# Replacements in a minibinder against a bacterial DUF1877 domain-containing protein

Target, a DUF1877 domain-containing protein: MLGVHFAITEDQERSLLAADGDDDAVAEILEELEESWDDDQLKVDTDKAWIPIHRCLTDGTLDPDGGAYPLSHAVLGGRHLHEEFYVVYVAAAEVRDVAEALRPLDEDWFRDRFADALRGEDDDFEYTWTNYVDLRGFYDRAAASGRAVLFTAT

Starting minibinder: DPEIVRLFARFLERQMKAFKIFRGKRPDKKRYNLEEDAELYKDYEKVRGDDRDALLALFERYMGDPEVAEAFRPPLVRALKRRRARAQ

Co-folded model of the target and the binder:
């Protein structure tokens, strides 16, 4: 599964929240959003690295309810908009909190955390760290734009 | 058990759509897992529309890989929890 974050527009946010509870409507909005997205600064594709990133930022599990706010909401945490597909919404105020929490986490911190949470995966640290840097930069840009974030694993 | 197989097929259908979209938009440096995913999608195409036994065999084969199982865990566990909650 690929993990992609979008810093969504107010119109997209409104449409998604209005469609919440209607899985077909949510899936339709999501598909249109994915097909039409062309702002590379307000999207981040972390590939499969969302898995080790979430584990490092939280309690080492892939539990959407694991870890502590605001780091819990960087990947898996937030308001789920679909019963089956992984589609999670983080409000603009929460995006600011996440961006602030991610900003100080440097390579040394991540290396120690990775060794503790994900030991035995030799080449995965650089892959994880490179994608984390992309995610951190994305959250800074999303927060600066005052946007909510949508995460989906596809 | 039949619900897990149905969910697996739904997730693969979504992933195959996204894969088609992202393959044309992805930087080369971020594509190293696409070839593994493409192999799974080729195997699914062989059993697409077949009976539940063929799809169950594919699910069991790929869920034997810890990396694949870990990636499917959040959406599968969440979907099954919500289904059980509604049934109660």
């Amino acid at each position: 599964m690929l993990g992609v974050h979008f810093a969504i527009t107010e119109d997209q946010e409104r449409s998604l929240l209005a469609a919440d509870g209607d899985d077909d409507a949510v899936a339709e909005i999501l598909e249109e959003l994915e097909e039409s997205w062309d702002d590379d600064q307000l999207k981040v594709d972390t590939d499969k690295a969302w898995i080790p990133i979430h584990r490092c930022l939280t309690d080492g599990t892939l539990d959407p309810d694991g870890g502590a706010y605001p780091l819990s909401h960087a990947v898996l945490g937030g308001r789920h908009l679909h019963e089956e597909f992984y589609v999670v919404y983080v409000a603009a105020a929460e995006v600011r909190d996440v961006a602030e929490a991610l900003r100080p986490l440097d390579e040394d911190w991540f290396r120690d955390r990775f060794a503790d949470a994900l030991r035995g995966e030799d080449d995965d640290f650089e892959y994880t760290w490179t994608n984390y840097v992309d995610l951190r930069g994305f959250y800074d840009r999303a927060a600066a734009s005052g946007r909510a974030v949508l995460f989906t694993a596809t | 058990d039949p619900e897990i197989v149905r969910l697996f097929a739904r997730f693969l259908e979504r992933q195959m759509k996204a894969f088609k979209i992202f393959r044309g938009k992805r930087p080369d440096k971020k594509r190293y897992n696409l070839e593994e995913d493409a192999e799974l999608y080729k195997d699914y195409e062989k059993v697409r529309g077949d009976d539940r036994d063929a799809l169950l065999a594919l699910f069991e084969r790929y869920m034997g890989d810890p990396e694949v199982a870990e990636a499917f865990r959040p959406p599968l566990v969440r979907a099954l929890k919500r289904r059980r909650a509604r049934a109660q």

All structures and binding outcomes here came from computational prediction, not from measurement.

## Round 1: R14Q

When R14Q was applied to the starting design, predicted binding weakened sharply. In the binder's first helix, Arg14 had lain against target Leu30, Phe85 and Thr154, formed a salt bridge with Glu34 and hydrogen-bonded to Thr152. The variant could not be placed reliably, probably because glutamine lacks arginine's reach and charge. The starting design remained the current lead.

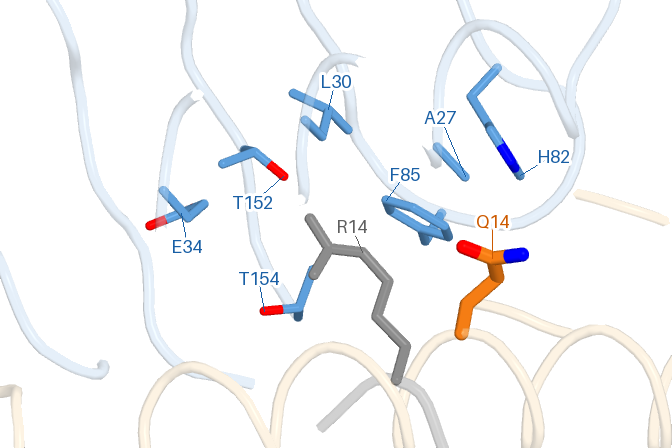
R14Q near target Leu30, Glu34, Phe85, Thr152 and Thr154, with the old side chain gray, the new one orange and target residues blue. The close-ups each come from a single predicted structure, whose polar contacts are dashed; the text follows the consensus of the predictions, so the two can differ.

## Round 2: F11M + R14K + F22V + R86Y

Placed in the current lead, F11M + R14K + F22V + R86Y shifted predicted binding unfavorably, leaving the pose uncertain. Binder Phe11 had covered target Met1, Glu84 and Phe85, Phe22 had met Leu2 and Val4, and Arg86 had paired with Glu83. Lysine preserved the charge at binder position 14 but not arginine's broad hydrogen-bonding head. No single replacement could be blamed, and none was kept.

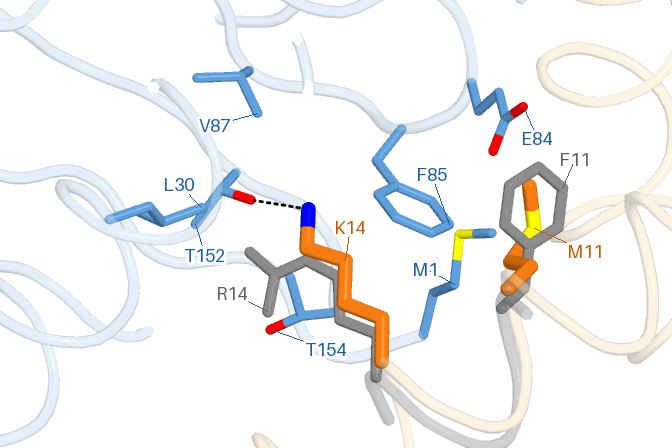
R14K and F11M near target Met1, Leu30, Glu84, Phe85 and Thr154.

## Round 3: R14I + K30Y + R78T

Under R14I + K30Y + R78T, the modelled interaction was strongly disfavored, and the variant was dropped. Besides Arg14, it removed the binder's loop residue Lys30, which had bonded to target Asn131, Asp134 and the Asp45 backbone, and Arg78, which had hydrogen-bonded to target His80. No dependable pose emerged, plausibly because so much positive charge had been taken from opposite an acidic surface.

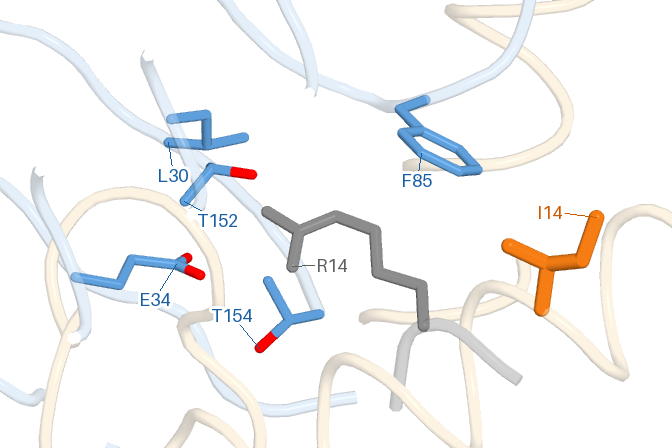
R14I, overlaid on the earlier design's pose, near target Leu30, Glu34 and Phe85.

## Round 4: R10I + R14E + K25V + K30E

In silico, R10I + R14E + K25V + K30E greatly lowered affinity and gave no trustworthy pose. Binder Arg10 had paired with target Glu84, and Lys25 had hydrogen-bonded to the backbone of target Glu35. The new glutamates would have faced target Glu34 and Asp134 in the old arrangement, so repulsion may have compounded the missing bonds. The set was discarded.

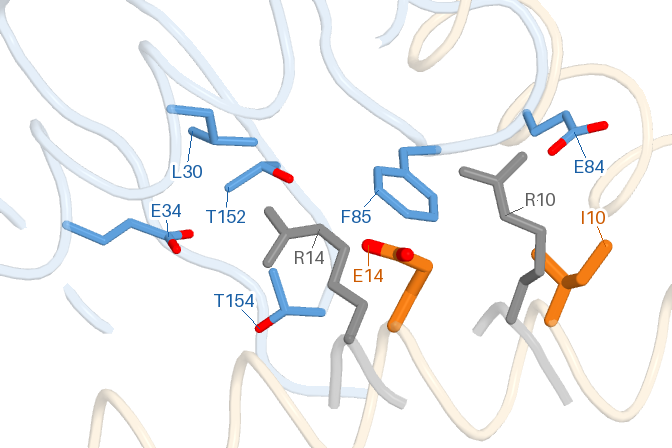
R14E and R10I, overlaid on the earlier design's pose, near target Glu34, Glu84 and Phe85.

## Round 5: A18L + A71G + P74Q + A79R

Judged against the current lead, A18L + A71G + P74Q + A79R diminished predicted binding and was not retained. Binder Ala18 had rested against target Thr154. In the binder's fourth helix, Ala71 had grazed target Met1 and Ile51, Pro74 had met Leu62, and Ala79 had touched Glu84. Larger side chains at binder positions 18 and 79 may have crowded the interface, but the pose was too uncertain to tell.

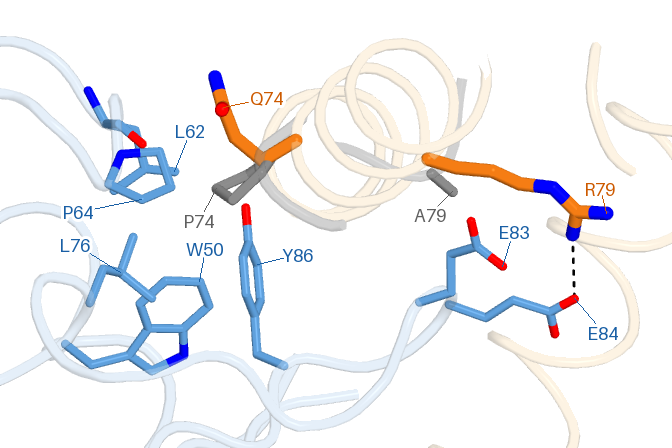
P74Q and A79R near target Trp50, Leu62, Glu83 and Glu84.

## Round 6: A79L

When A79L was applied alone, binding was predicted to weaken. The methyl group of binder Ala79 had fitted against target Glu84, whereas the leucine variant found no convincing placement. A bulky hydrocarbon probably suited this close approach to an acidic loop poorly. Alanine stayed.

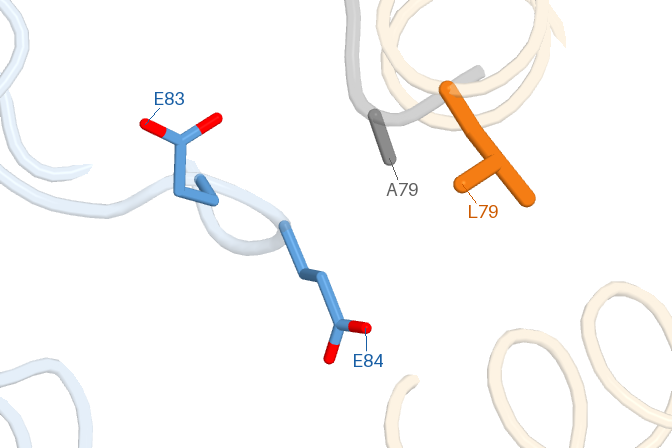
A79L beside target Glu83 and Glu84.

## Round 7: F22Q + Y32F + E36R + F72L

Introduced into the current lead, F22Q + Y32F + E36R + F72L moved computed binding in the unfavorable direction. Binder Phe22 had contacted target Leu2 and Val4, and Tyr32 had leaned on target Tyr127, while binder Glu36 and Phe72 had no consistent partners. Without a reliable new pose, changes at the interface could not be separated from effects on the binder's fold. Nothing was carried forward.

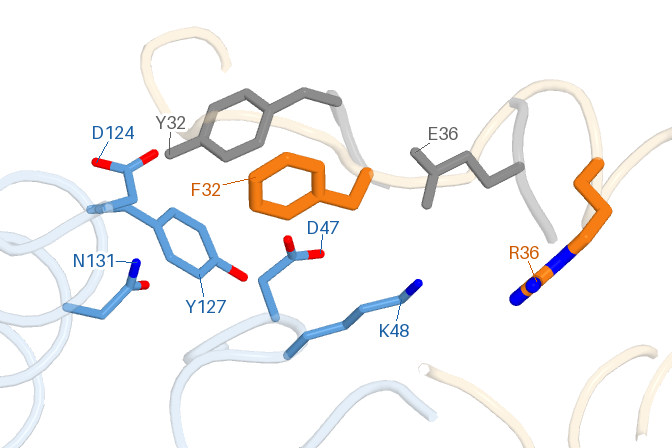
Y32F and E36R with target Asp47, Lys48, Asp124 and Tyr127.

## Round 8: R10K + Q15H + I21R + P74F

Under R10K + Q15H + I21R + P74F, the predicted interaction was favored, and this variant became the current lead. Where binder Pro74 had reached only target Leu62, Phe74 nestled among Trp50, Leu62, Pro64, Leu76 and Tyr86, a hydrophobic patch well suited to an aromatic ring.

In the binder's first helix, Lys10 preserved the salt bridge to target Glu84, His15 added a hydrogen bond to the Thr154 backbone, and Arg21 added a salt bridge to Glu34. Binder Arg14 also gained hydrogen bonds to target Ala153 and Thr154. Filling the patch was an attractive explanation, but no replacement was tested separately.

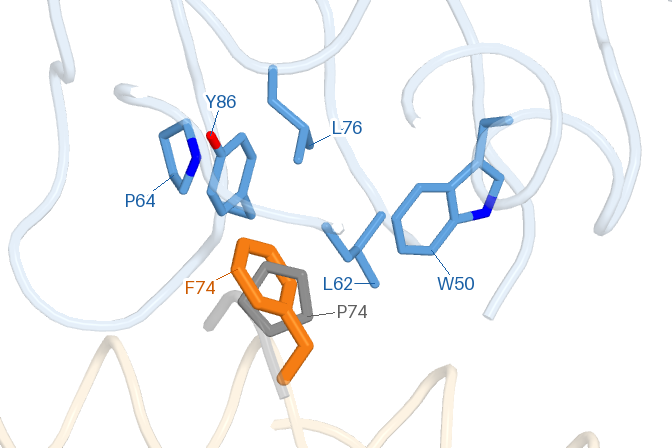
P74F among target Trp50, Leu62, Pro64, Leu76 and Tyr86.

## Round 9: K10V + P75E + A79G + R82I

In silico, K10V + P75E + A79G + R82I reduced affinity substantially, with no credible pose, and was rejected. Binder Lys10 and Arg82 had formed salt bridges with target Glu84 and Glu83, which valine and isoleucine could not reproduce. Binder Pro75 had touched target Met1, and Ala79 had touched Glu84. Together, the changes probably loosened the hold on the target's acidic loop.

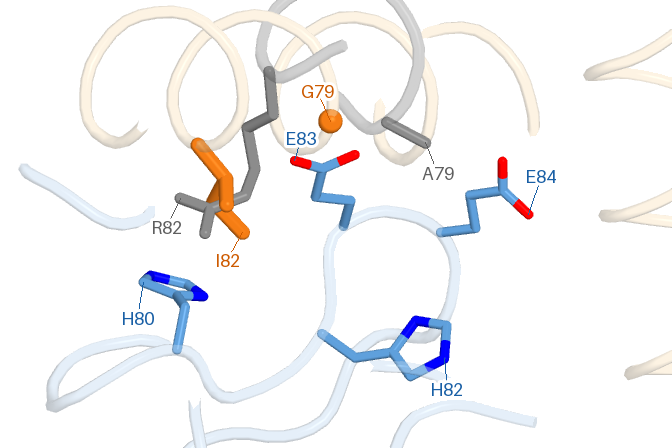
R82I and A79G near target His80, His82, Glu83 and Glu84.

## Round 10: K10R + R14S + A18W + R21S

Compared with the current lead, K10R + R14S + A18W + R21S conferred much poorer predicted binding and an unresolved pose. The serines removed both binder arginines that had paired with target Glu34, and tryptophan added bulk where binder Ala18 had met target Thr154. K10R merely restored the starting residue, making it a less likely cause. The current lead was unchanged.

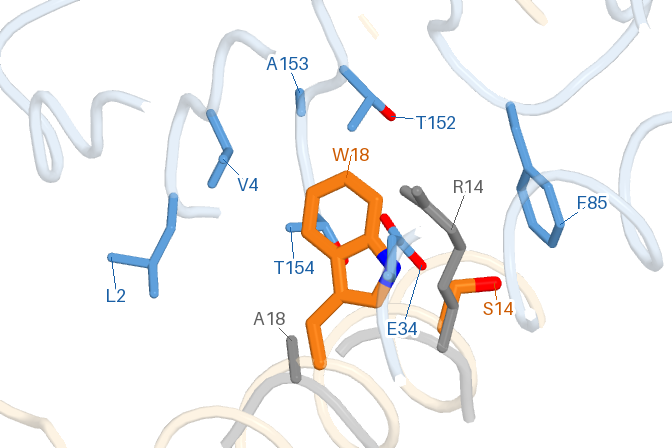
R14S and A18W, overlaid on the earlier design's pose, near target Leu2, Glu34, Phe85 and Thr154.

## Round 11: F11N

When F11N was applied, modelled binding weakened. The ring of binder Phe11 had spanned target Met1, Glu84 and Phe85, while asparagine offered just a hydrogen bond to the Glu84 backbone. The pose shifted, and binder Lys10 lost touch with target Phe85. A small polar group apparently could not substitute for broad nonpolar contact, and phenylalanine was retained.

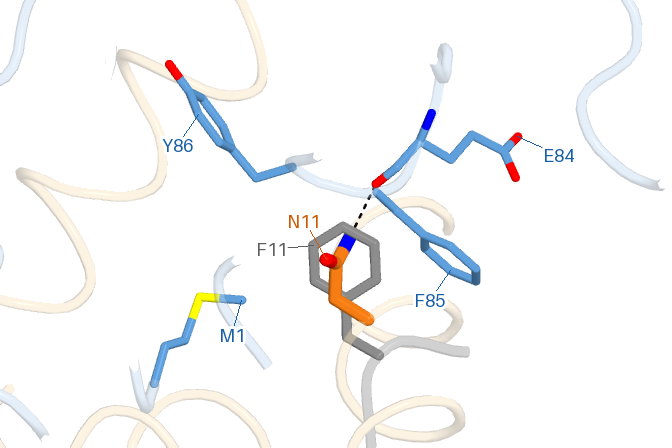
F11N near target Met1, Glu84, Phe85 and Tyr86.

## Round 12: L7I + A71G + P75V

Placed in the current lead, L7I + A71G + P75V shifted predicted binding favorably and was carried forward. Binder Ile7 touched target Glu84 more lightly than leucine had, Gly71 still only brushed Met1, Trp50 and Ile51, and Val75 kept proline's contact with Met1. Binder Arg14 regained target Leu30, while Phe11 lost Met1. These contacts did not explain the gain, although removing a proline may have steadied the fourth helix.

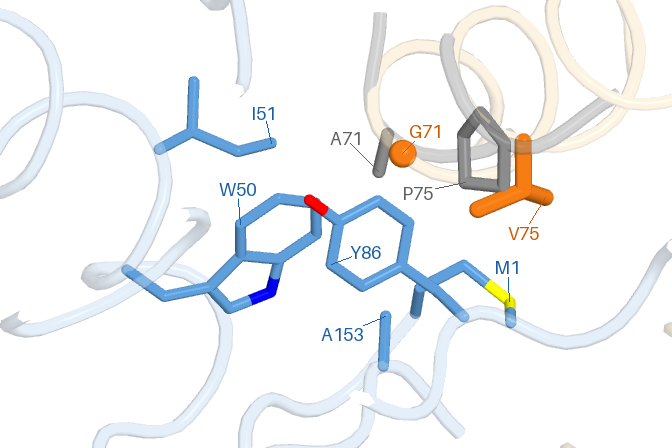
P75V and A71G near target Met1, Trp50, Ile51 and Tyr86.

## Round 13: H15F

Under H15F, the computed interaction was disfavored. Binder His15 had lain against target Met1 and Thr154 and hydrogen-bonded to the Thr154 backbone. Phenylalanine, whose ring cannot make that bond, only skimmed Thr154. The site seemed to prefer a polar ring to a purely hydrophobic one, and histidine stayed.

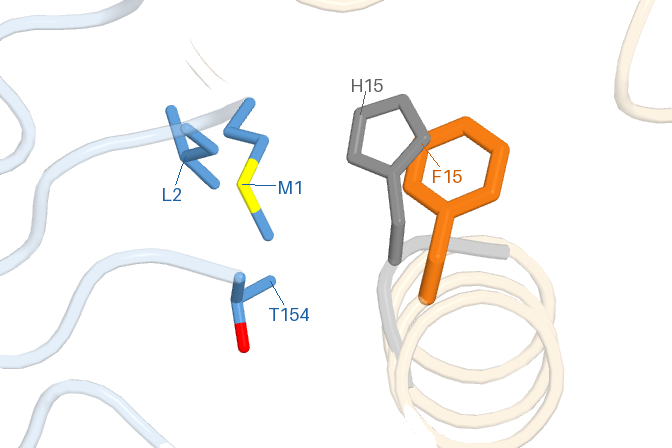
H15F near target Met1, Leu2 and Thr154.

## Round 14: R14Y + K30I + F72V

In silico, R14Y + K30I + F72V lowered affinity steeply and left the binder without a dependable position. Binder Lys30 had no persistent target contact in this lead, and Phe72 had touched target Met1. Tyrosine could not supply binder Arg14's salt bridge to target Glu34, making it the likeliest cause given round 1, though it was not isolated. The variant was set aside.

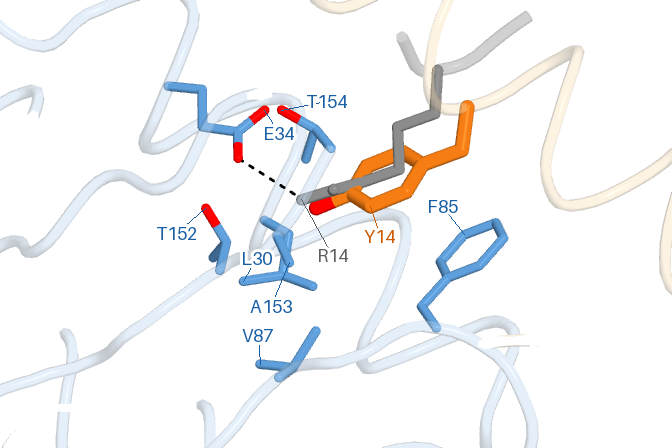
R14Y near target Leu30, Glu34, Phe85, Thr152 and Thr154.

## Round 15: F22E

Judged against the current lead, F22E conferred greatly improved predicted binding, and the variant took its place. At the end of the binder's first helix, Phe22 had contacted target Val4. Glu22 instead lay along target Leu2 and formed a salt bridge with Lys43, while binder Phe11 recovered its contact with target Met1.

The new charge pair probably outweighed the drawbacks: Glu22 sat near target Asp45, binder Arg21 and Lys25 approached the similarly charged target Lys43, and Arg21 lost its bridge to Glu34. Neutral valine and glutamine could not have made that pair, though both had been tried only in combinations.

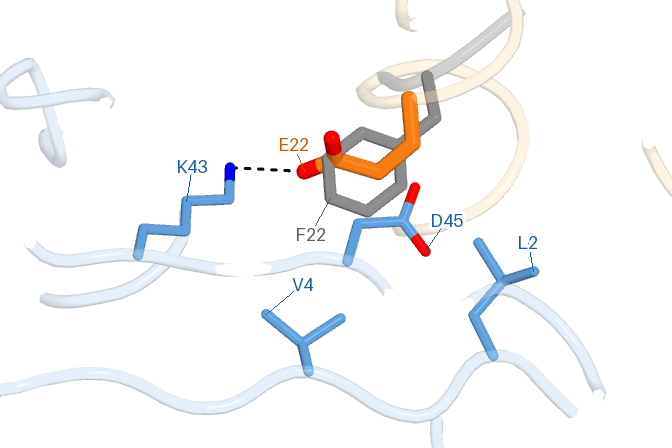
F22E near target Leu2, Val4, Lys43 and Asp45.

## Round 16: K29S + G49N + R83K

When K29S + G49N + R83K was applied, predicted binding fell sharply, and the set was abandoned. Binder Lys29 had bonded to target Asp134 and the Thr130 backbone, whereas the shorter serine hydrogen-bonded to Asp47. Binder Lys83 did not maintain arginine's salt bridge to target Glu84, and position 49 made no lasting contact in either design. The lost charge pairs probably contributed, in unknown shares.

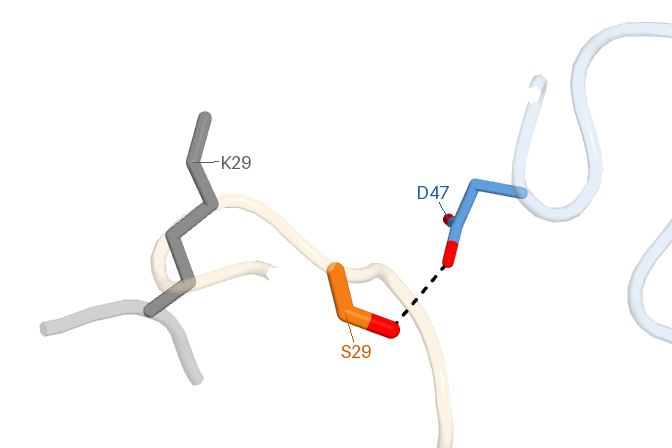
K29S near target Asp47, with the old binder overlaid on the new pose.

## Round 17: A79G

Placed alone in the current lead, A79G shifted modelled binding very unfavorably. Binder Ala79 had rested against target Glu84, but glycine only brushed Glu83. Farther away, binder Arg14 lost a backbone hydrogen bond to target Thr154, His15 left Met1, and Ala18 left Thr154. With leucine also disfavored earlier, the position seemed to need a small, helix-supporting side chain. Alanine was kept.

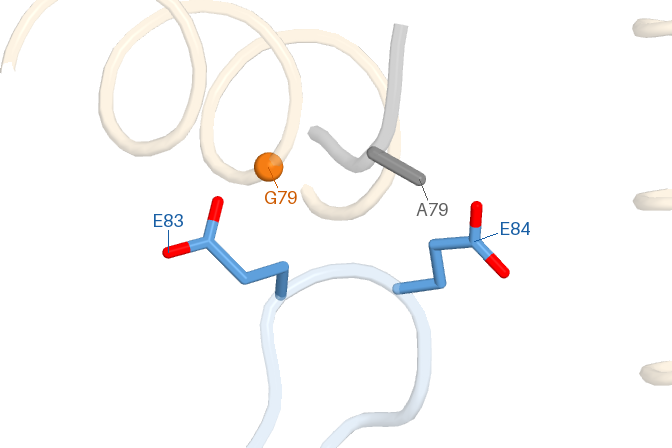
A79G beside target Glu83 and Glu84.

## Round 18: L56E

Under L56E, the predicted interaction was heavily disfavored, and leucine was retained. Neither side chain, in the binder's third helix, made sustained contact with the target. Binder Tyr32 lost a backbone hydrogen bond to target Lys48, while Arg21 regained its bridge to Glu34. Such small changes did not account for the drop; the new charge may have disturbed the binder's own hydrophobic packing.

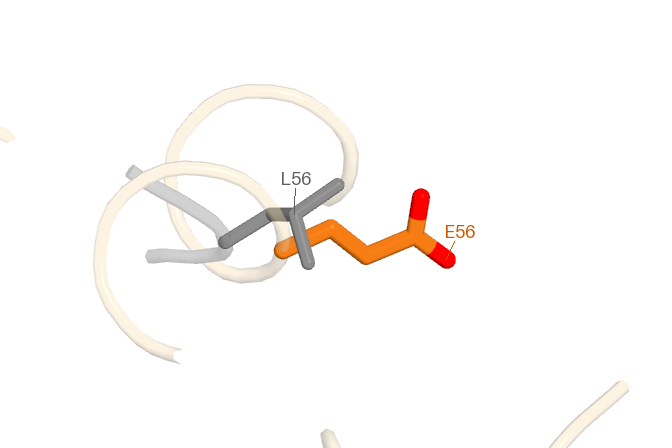
L56E, with no target residue close enough to be drawn.

## The final design and what this target favors

The best design overall came from round 15 and carried L7I + R10K + Q15H + I21R + F22E + A71G + P74F + P75V. It had a confidently modelled interface and was predicted to bind far better than the start.

Final minibinder: DPEIVRIFAKFLERHMKAFKRERGKRPDKKRYNLEEDAELYKDYEKVRGDDRDALLALFERYMGDPEVAEGFRFVLVRALKRRRARAQ

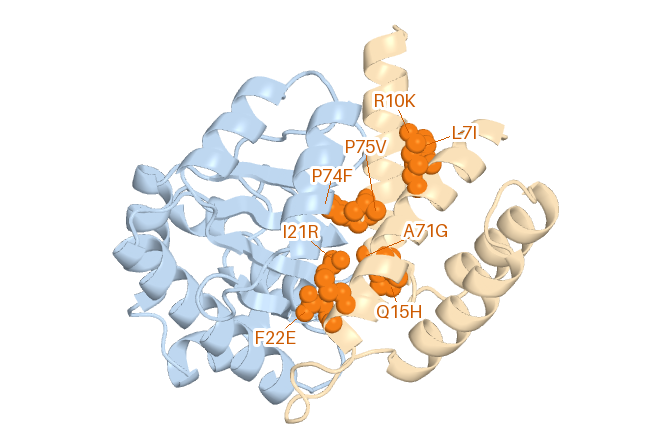
The whole final complex, with the target pale blue, the binder pale orange and side chains that differ from the start as orange spheres.

The predictions favored a largely basic binder face against this acidic target. In the first helix, they favored Arg14 reaching target Glu34, Thr152 and Thr154, aromatic Phe11 against target Met1 and Phe85, and polar His15 at the target's Thr154 backbone. Acidic Glu22 opposite target Lys43 gave the only gain traced to a single replacement.

In the fourth helix, the predictions favored small Ala79 beside target Glu84 and, on evidence from a combination, Phe74 in the patch around target Trp50 and Leu62. Binder Lys10, Arg82, Arg83 and Arg86 paired with target Glu83 or Glu84, while the loop's Arg26, Lys29, Lys30 and Arg31 engaged target aspartates, though none was tested alone.

The predictions argued against replacing binder Arg14, stripping positive charge from the interface, making position 11 small and polar or position 15 purely hydrophobic, enlarging or shrinking Ala79, and putting an acid in place of Leu56, even though it lay away from the target.